User: A phenylalanine on one helix of my target, a DUF86 domain-containing protein from Caldicellulosiruptor, sits among hydrophobic side chains of a 94-residue helical minibinder. How should I judge replacements in that binder?

Target: MVKRDVILSKISQLKEYIDFLKEIRNTPKEEYISNKFVYGSAERFLHLAIEAIFDICNHIISDLHLRKPENYKDIFKVLFENNIINKTQFEKFSKMAGFRNILVHDYAKINREMVYEIILNNLNDFEDFIDTISEYI

Starting binder: SREEELARKYKERFRPEYERLDEYLRRIEEALDRNDLDEAERLLSEYMDAGDKLMEKLEKAAAGEISIATLLGPEYVALVKAYLRKRAARKAAQ

Modelled complex:
Amino acid sequence: MVKRDVILSKISQLKEYIDFLKEIRNTPKEEYISNKFVYGSAERFLHLAIEAIFDICNHIISDLHLRKPENYKDIFKVLFENNIINKTQFEKFSKMAGFRNILVHDYAKINREMVYEIILNNLNDFEDFIDTISEYI
Amino acid sequence: SREEELARKYKERFRPEYERLDEYLRRIEEALDRNDLDEAERLLSEYMDAGDKLMEKLEKAAAGEISIATLLGPEYVALVKAYLRKRAARKAAQ
Repeated sequence: MVKRDVILSKISQLKEYIDFLKEIRNTPKEEYISNKFVYGSAERFLHLAIEAIFDICNHIISDLHLRKPENYKDIFKVLFENNIINKTQFEKFSKMAGFRNILVHDYAKINREMVYEIILNNLNDFEDFIDTISEYI
Repeated sequence: SREEELARKYKERFRPEYERLDEYLRRIEEALDRNDLDEAERLLSEYMDAGDKLMEKLEKAAAGEISIATLLGPEYVALVKAYLRKRAARKAAQ
């Protein structure tokens, strides 16, 4: 059985990151690109949001005694193998988690514009993850 | 809980780094209270730099034992939101 109180607390934390990222959408692109505080905060909270997703998944995997994932890409494969998420969700959440690679490299120029695009276009995937896990637990 | 114990362990191990971040947060709040947006922005930038260094240390030390998201929370979200609102209001008044 999953420990619902622990997972719900982490979902609450994840929601706070997502709400902040949604507020960044109110910032014009030129200001986002040129303001280290704005893009730095966005990069930090997107990174923490992805880490929170891994943390939630790892808690579910541990609570259900599923096979231990070998890496972050394998986390969603374990959930898919156990019918916790379907194939479409597996592909979507794996893509979302892959954004982490943008955030841990020194390619600041690419990170800035790519993160802005993720904030504009891909926060729904994070919300879909929250909904999926909330219904499951 | 076990996770709370682990969080306390790492927060104590890196206590000077966490105290430095807390000091920045207090100074940022003070700057925002007096509408010193240039100082708030400078302090927030320094907070982010210090936070990046602590995050790197935590990733190495924890090695997956506990999530970085648990060790570094959203403590400054309210301050960032306040800064953005005040800056937008200043721009609108120009």

Reply: Compare each design with the baseline, the best binder so far, on which it is built. All structures and binding outcomes here are computed predictions, not measurements. That phenylalanine is target F37, contacted by binder L44, V80 and Y83.

User: How does Y to F at position 76 change predicted binding?

Reply: It is predicted to bind more weakly than the start, which remains the baseline. Binder Y76, on helix 3, rests against target F45, while the variant has no reliable placement. The hydroxyl may matter, though the contacts don't show why.

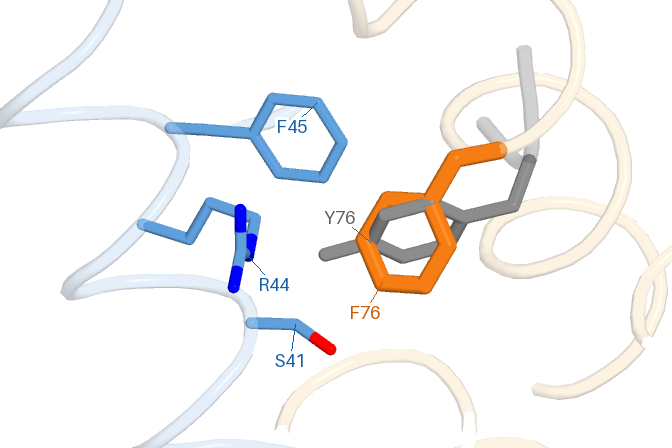
Y to F at position 76, with the old side chain gray, the new one orange, and target S41, R44 and F45 blue. These views use one predicted model apiece and draw its polar contacts as dashes; the text counts only contacts that most of the models share.

User: Do A to S at position 69, V to T at 77 and K to R at 81 enhance binding?

Reply: Yes, predicted binding improves, and this becomes the baseline. All lie on helix 3. Binder S69 keeps alanine's backbone hydrogen bond to target Q13 and its packing against E51 and A52. Binder T77 reaches target F20 as well as F45, and binder R81 adds a salt bridge to its contact with target E23. No single replacement can take the credit.

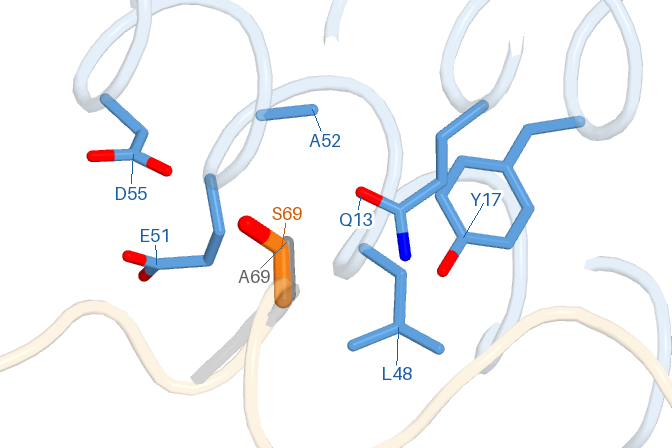
A to S at position 69, with target Q13, E51 and A52.

User: With E to Y at position 3, S to N at 69 and R to M at 81, does it bind less well?

Reply: Yes, far less well in the prediction, with no dependable bound arrangement. The replacements remove the charges pairing binder E3, on helix 1, with target K10 and binder R81 with target E23. They also enlarge residue 69, so the cause is uncertain.

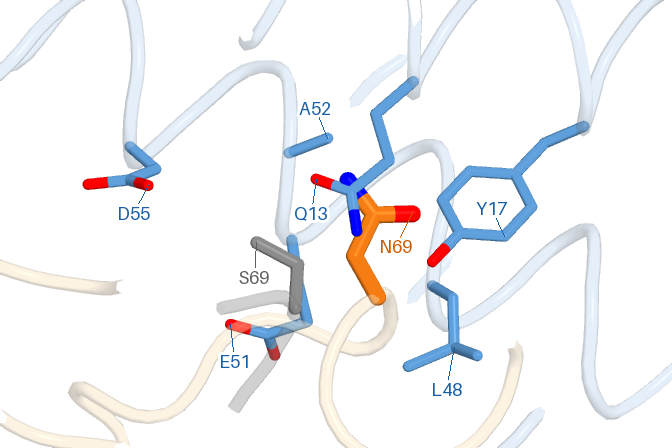
S to N at position 69, overlaid on the baseline pose beside target Q13, E51 and A52.

User: Evaluate S to Y at position 69 alone.

Reply: Predicted affinity falls sharply, and no convincing complex forms. Serine lies close against target E51 and A52, probably leaving too little room for a ring.

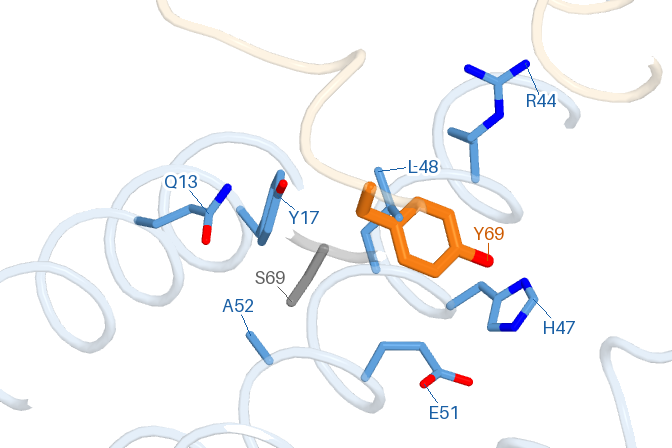
S to Y at position 69, overlaid on the baseline pose near target Y17, E51 and A52.

User: How does M to E at position 48 compare?

Reply: It is expected to bind far more weakly. Binder M48, on helix 2, nestles against target F37 and G40, with a backbone hydrogen bond to R44. Glutamate yields no trustworthy pose, plausibly because burying a charge there is costly.

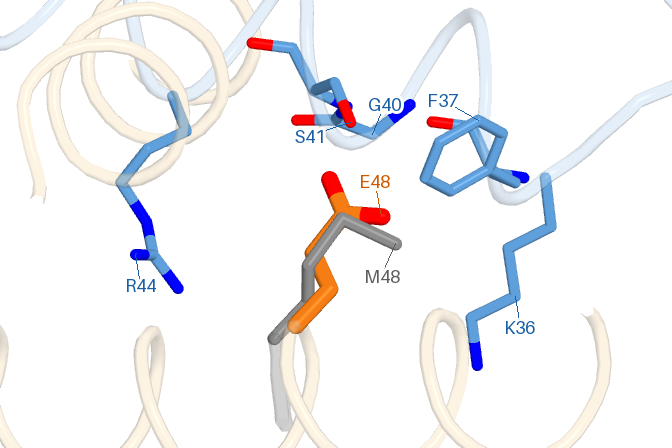
M to E at position 48, overlaid on the baseline pose by target F37, G40 and R44.

User: Does V to W at position 80 enhance binding?

Reply: Yes, modelled binding improves, and W80 joins the baseline. On helix 3, valine touches target F20 and F37. Tryptophan keeps these, extends to target I24, V38 and S41, and hydrogen-bonds to S41 and the F37 backbone. Its broad ring seems to fill a largely hydrophobic space that valine leaves open.

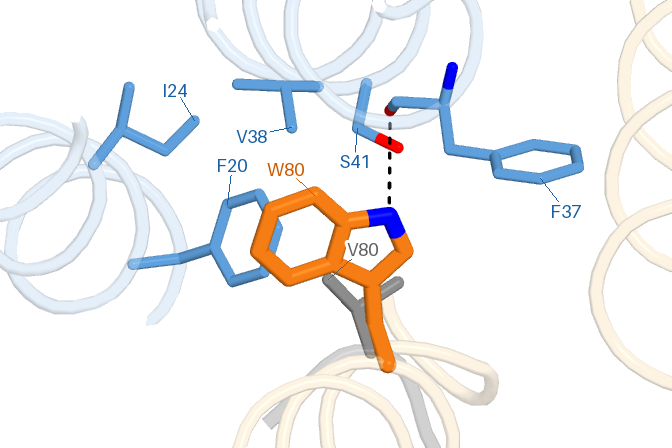
V to W at position 80, among target F20, I24, F37, V38 and S41.

User: Do D to E at position 33, M to F at 55 and L to K at 84 weaken binding?

Reply: No, this design is predicted to bind far better and becomes the baseline. On helix 2, binder M55 touches target R44 and H47, whereas F55 settles against H47 alone. On helix 3, K84 forms a salt bridge with target E23 where leucine has no lasting contact. Binder residue 33 stays off the interface. Elsewhere, binder Y76 gains packing against target R44 and L48, while binder E3 loses a hydrogen bond to target H59. Ring packing and charge pairing may both contribute.

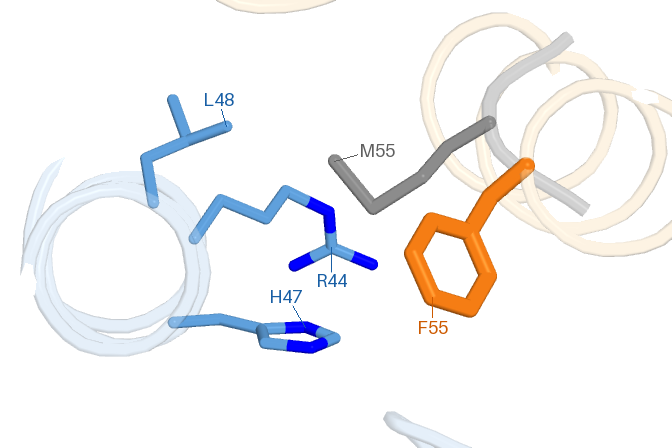
M to F at position 55, with target R44, H47 and L48.

User: What does S to T at position 69 do to affinity?

Reply: It has no discernible computed effect, so serine stays. Binder S69 now touches target Y17 and A52, with a backbone hydrogen bond to Y17. Threonine adds packing against target L48 and bonds instead to the L48 and A52 backbones. An extra methyl apparently fits without benefit.

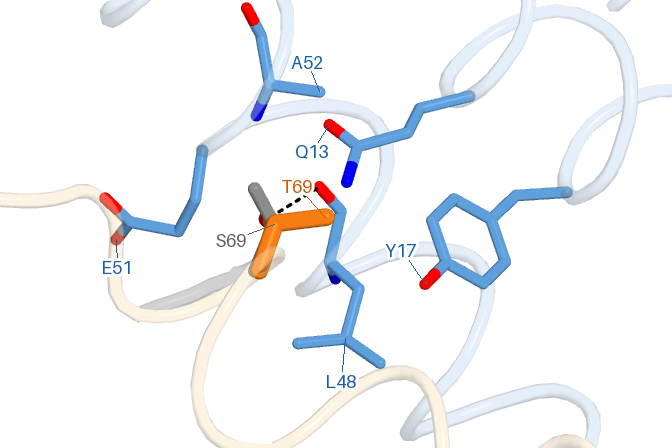
S to T at position 69, with target Y17, L48 and A52.

User: Describe binding with F to A at position 55, S to K at 69 and R to Y at 81.

Reply: It is predicted to be far weaker, with no reliable pose. The binder gives up the ring against target H47 and the charge of R81, now paired with target E16. Lysine may also crowd position 69, but these effects can't be separated.

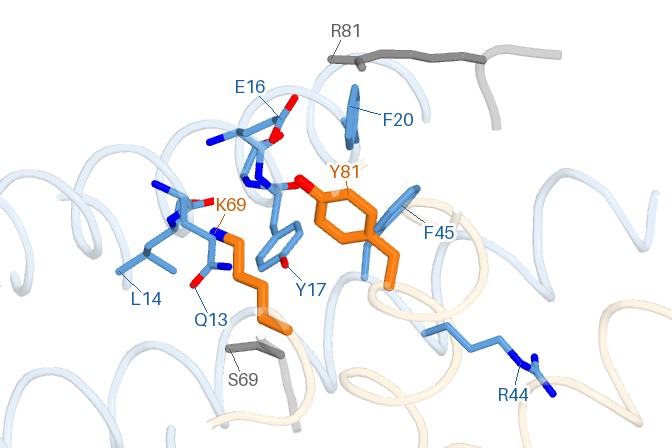
S to K at position 69 and R to Y at 81, overlaid on the baseline pose near target E16, Y17 and F20.

User: Do E to F at position 59, L to A at 79 and R to H at 81 enhance binding?

Reply: No, they greatly reduce predicted binding. Binder F59, on helix 2, trades a salt bridge with target R100 for packing against H47 and R100. Binder H81 touches target F20 in place of the bridge to E16, and the smaller A79 still meets target F37. The new packing seems a poor substitute for the charge pairs.

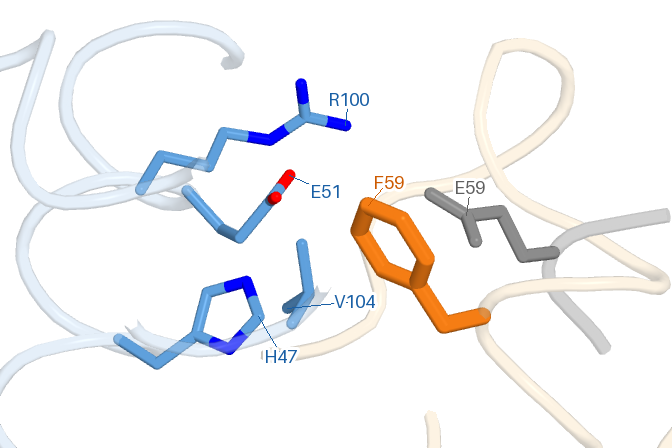
E to F at position 59, with target H47 and R100.

User: With E to R at position 3, L to Y at 79 and K to F at 84, does it bind less well?

Reply: Yes, far less well by prediction, and its placement is uncertain. The charges paired with target K10 and E23 are reversed and removed, respectively, and tyrosine may be too bulky against target F37.

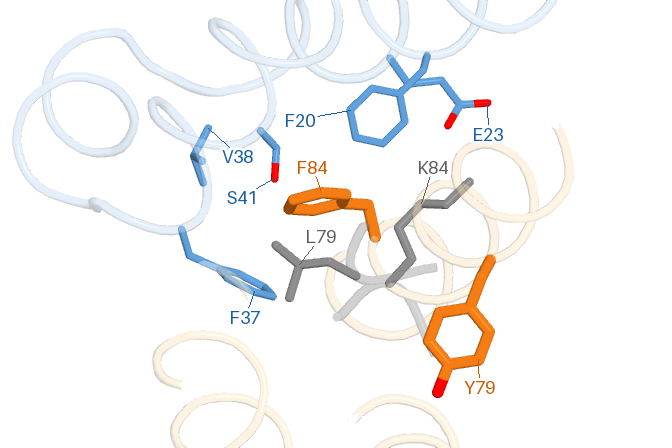
K to F at position 84 and L to Y at 79, with target E23 and F37.

User: Evaluate R to E at position 20, D to N at 52 and T to S at 70.

Reply: Computed affinity drops steeply. On helix 2, binder D52's salt bridge to target R44 becomes a hydrogen bond. Binder T70 grazes target K10, Q13 and D55, but serine makes no lasting contact, nor does either residue at 20. The binder shifts, separating its E3 from target K10. Losing the charge at 52 is a plausible cause, though not isolated.

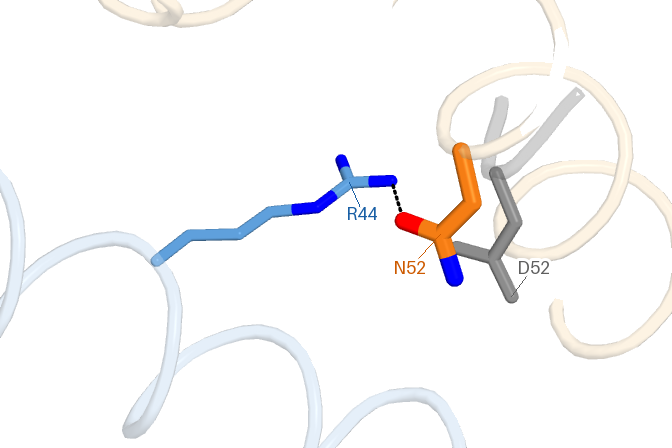
D to N at position 52 beside target R44, with the old binder overlaid on the new pose.

User: How does a design with E to R at position 3, E to K at 41 and E to A at 56 bind?

Reply: Far more weakly, the prediction says, with no settled pose. In the baseline, binder E3 pairs with target K10, E41 brushes target K36 and F37, and E56 has no regular partner. The new positive charges may repel those target lysines.

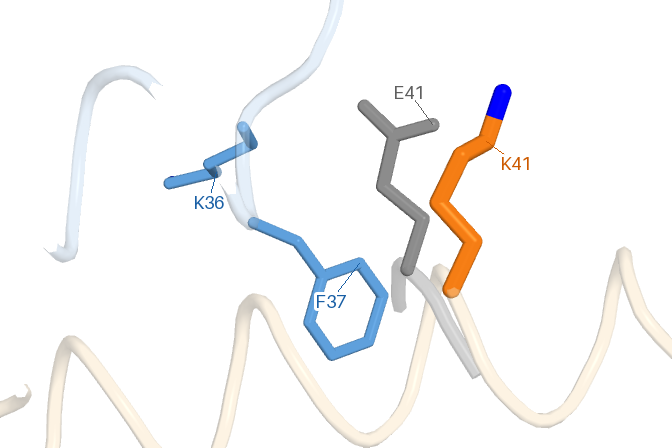
E to K at position 41, overlaid on the baseline pose by target K36 and F37.

User: Does Y to Q at position 76 enhance binding?

Reply: No, expected binding is much reduced, and no credible complex emerges. Glutamine lacks the ring lying against target R44 and L48. Since phenylalanine also falls short in the starting binder, both ring and hydroxyl may matter.

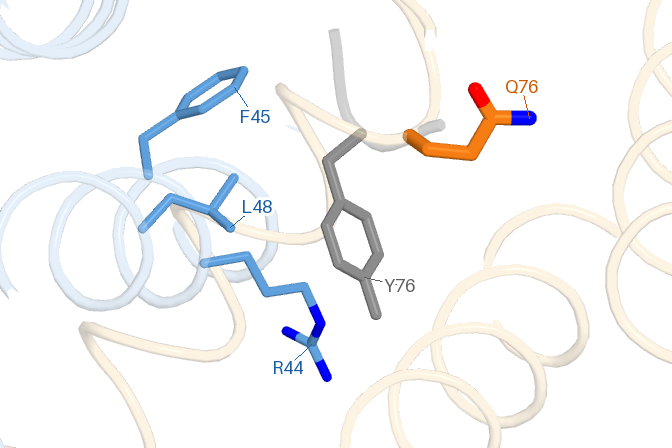
Y to Q at position 76, overlaid on the baseline pose near target R44, F45 and L48.

User: Do A to Q at position 40, L to V at 44 and K to D at 84 weaken binding?

Reply: Yes, predicted binding is far poorer, without a dependable pose. On helix 2, binder A40 touches target F37, and L44 touches target K36 and F37. Reshaping them may spoil that fit, while aspartate at 84 could repel target E23.

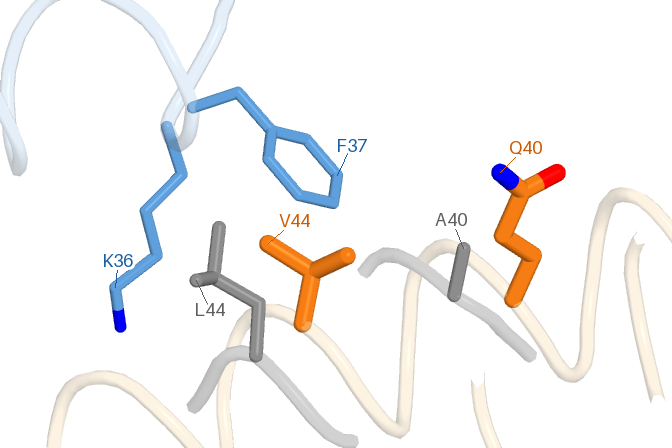
L to V at position 44 and A to Q at 40, overlaid on the baseline pose by target K36 and F37.

User: Evaluate F to W at position 55, E to Q at 59 and T to V at 70.

Reply: Modelled affinity decreases. The binder shifts, and W55 meets target Y107 instead of H47. Binder Q59 skims target V104 and H105 without the bridge to R100, and V70 loses threonine's faint contacts. A new salt bridge from binder D52 to target K36 apparently doesn't compensate.

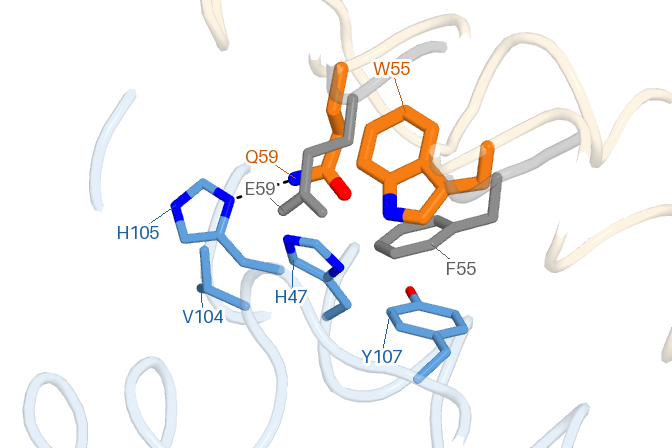
F to W at position 55 and E to Q at 59 near target H47, V104, H105 and Y107, with the old binder overlaid on the new pose.

User: How does F to M at position 55 compare on its own?

Reply: It is predicted to bind far more weakly than the baseline. Methionine contacts target R44 and Y107 rather than H47, and the binder moves, losing its salt bridges to target K10 and R100. This reversal isolates F55, suggesting that its ring holds the wider interface in register.

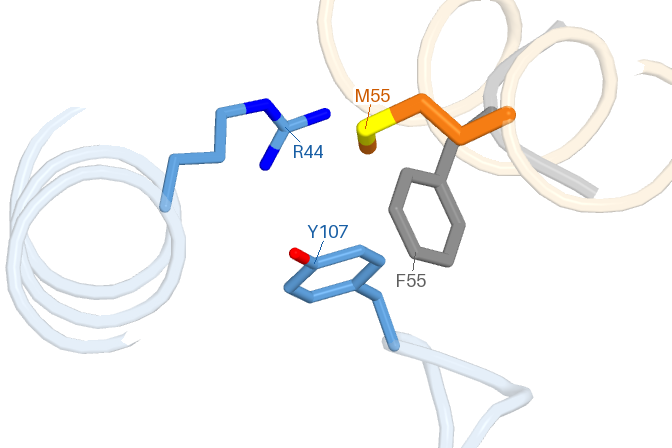
F to M at position 55 near target R44 and Y107, with the old binder overlaid on the new pose.

User: Which design is best overall?

Reply: The one carrying E33, F55, S69, T77, W80, R81 and K84. It has a confidently modelled interface and is predicted to bind far better than the start.

Final binder: SREEELARKYKERFRPEYERLDEYLRRIEEALERNDLDEAERLLSEYMDAGDKLFEKLEKAAAGEISISTLLGPEYTALWRAYKRKRAARKAAQ

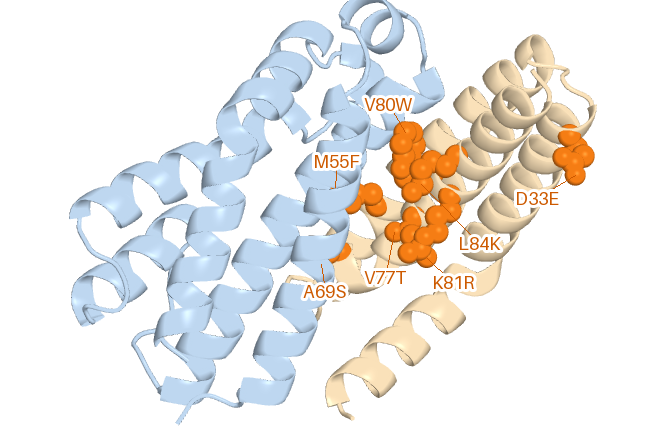
The final complex, with the target pale blue, the binder pale orange and side chains that differ from the start as orange spheres.

User: What does this target want from a binder?

Reply: The predictions favor particular aromatics: phenylalanine at 55 against target H47, tyrosine at 76 against target R44 and L48, and tryptophan at 80 among target F20, I24, S41 and F45. They also favor methionine over glutamate at 48, and a small residue such as serine or threonine at 69. Single replacements support each of these.

Less certainly, since the evidence comes from combined replacements, they favor nonpolar binder A40, L44 and L79 around target F37, and complementary charges: binder E3, D52 and E59 facing target K10, R44 and R100, and binder R81 and K84 facing target E16 and E23. They disfavor bulk at 69, an acid at 48, losing the rings at 55 or 76, and neutralizing or reversing those paired charges.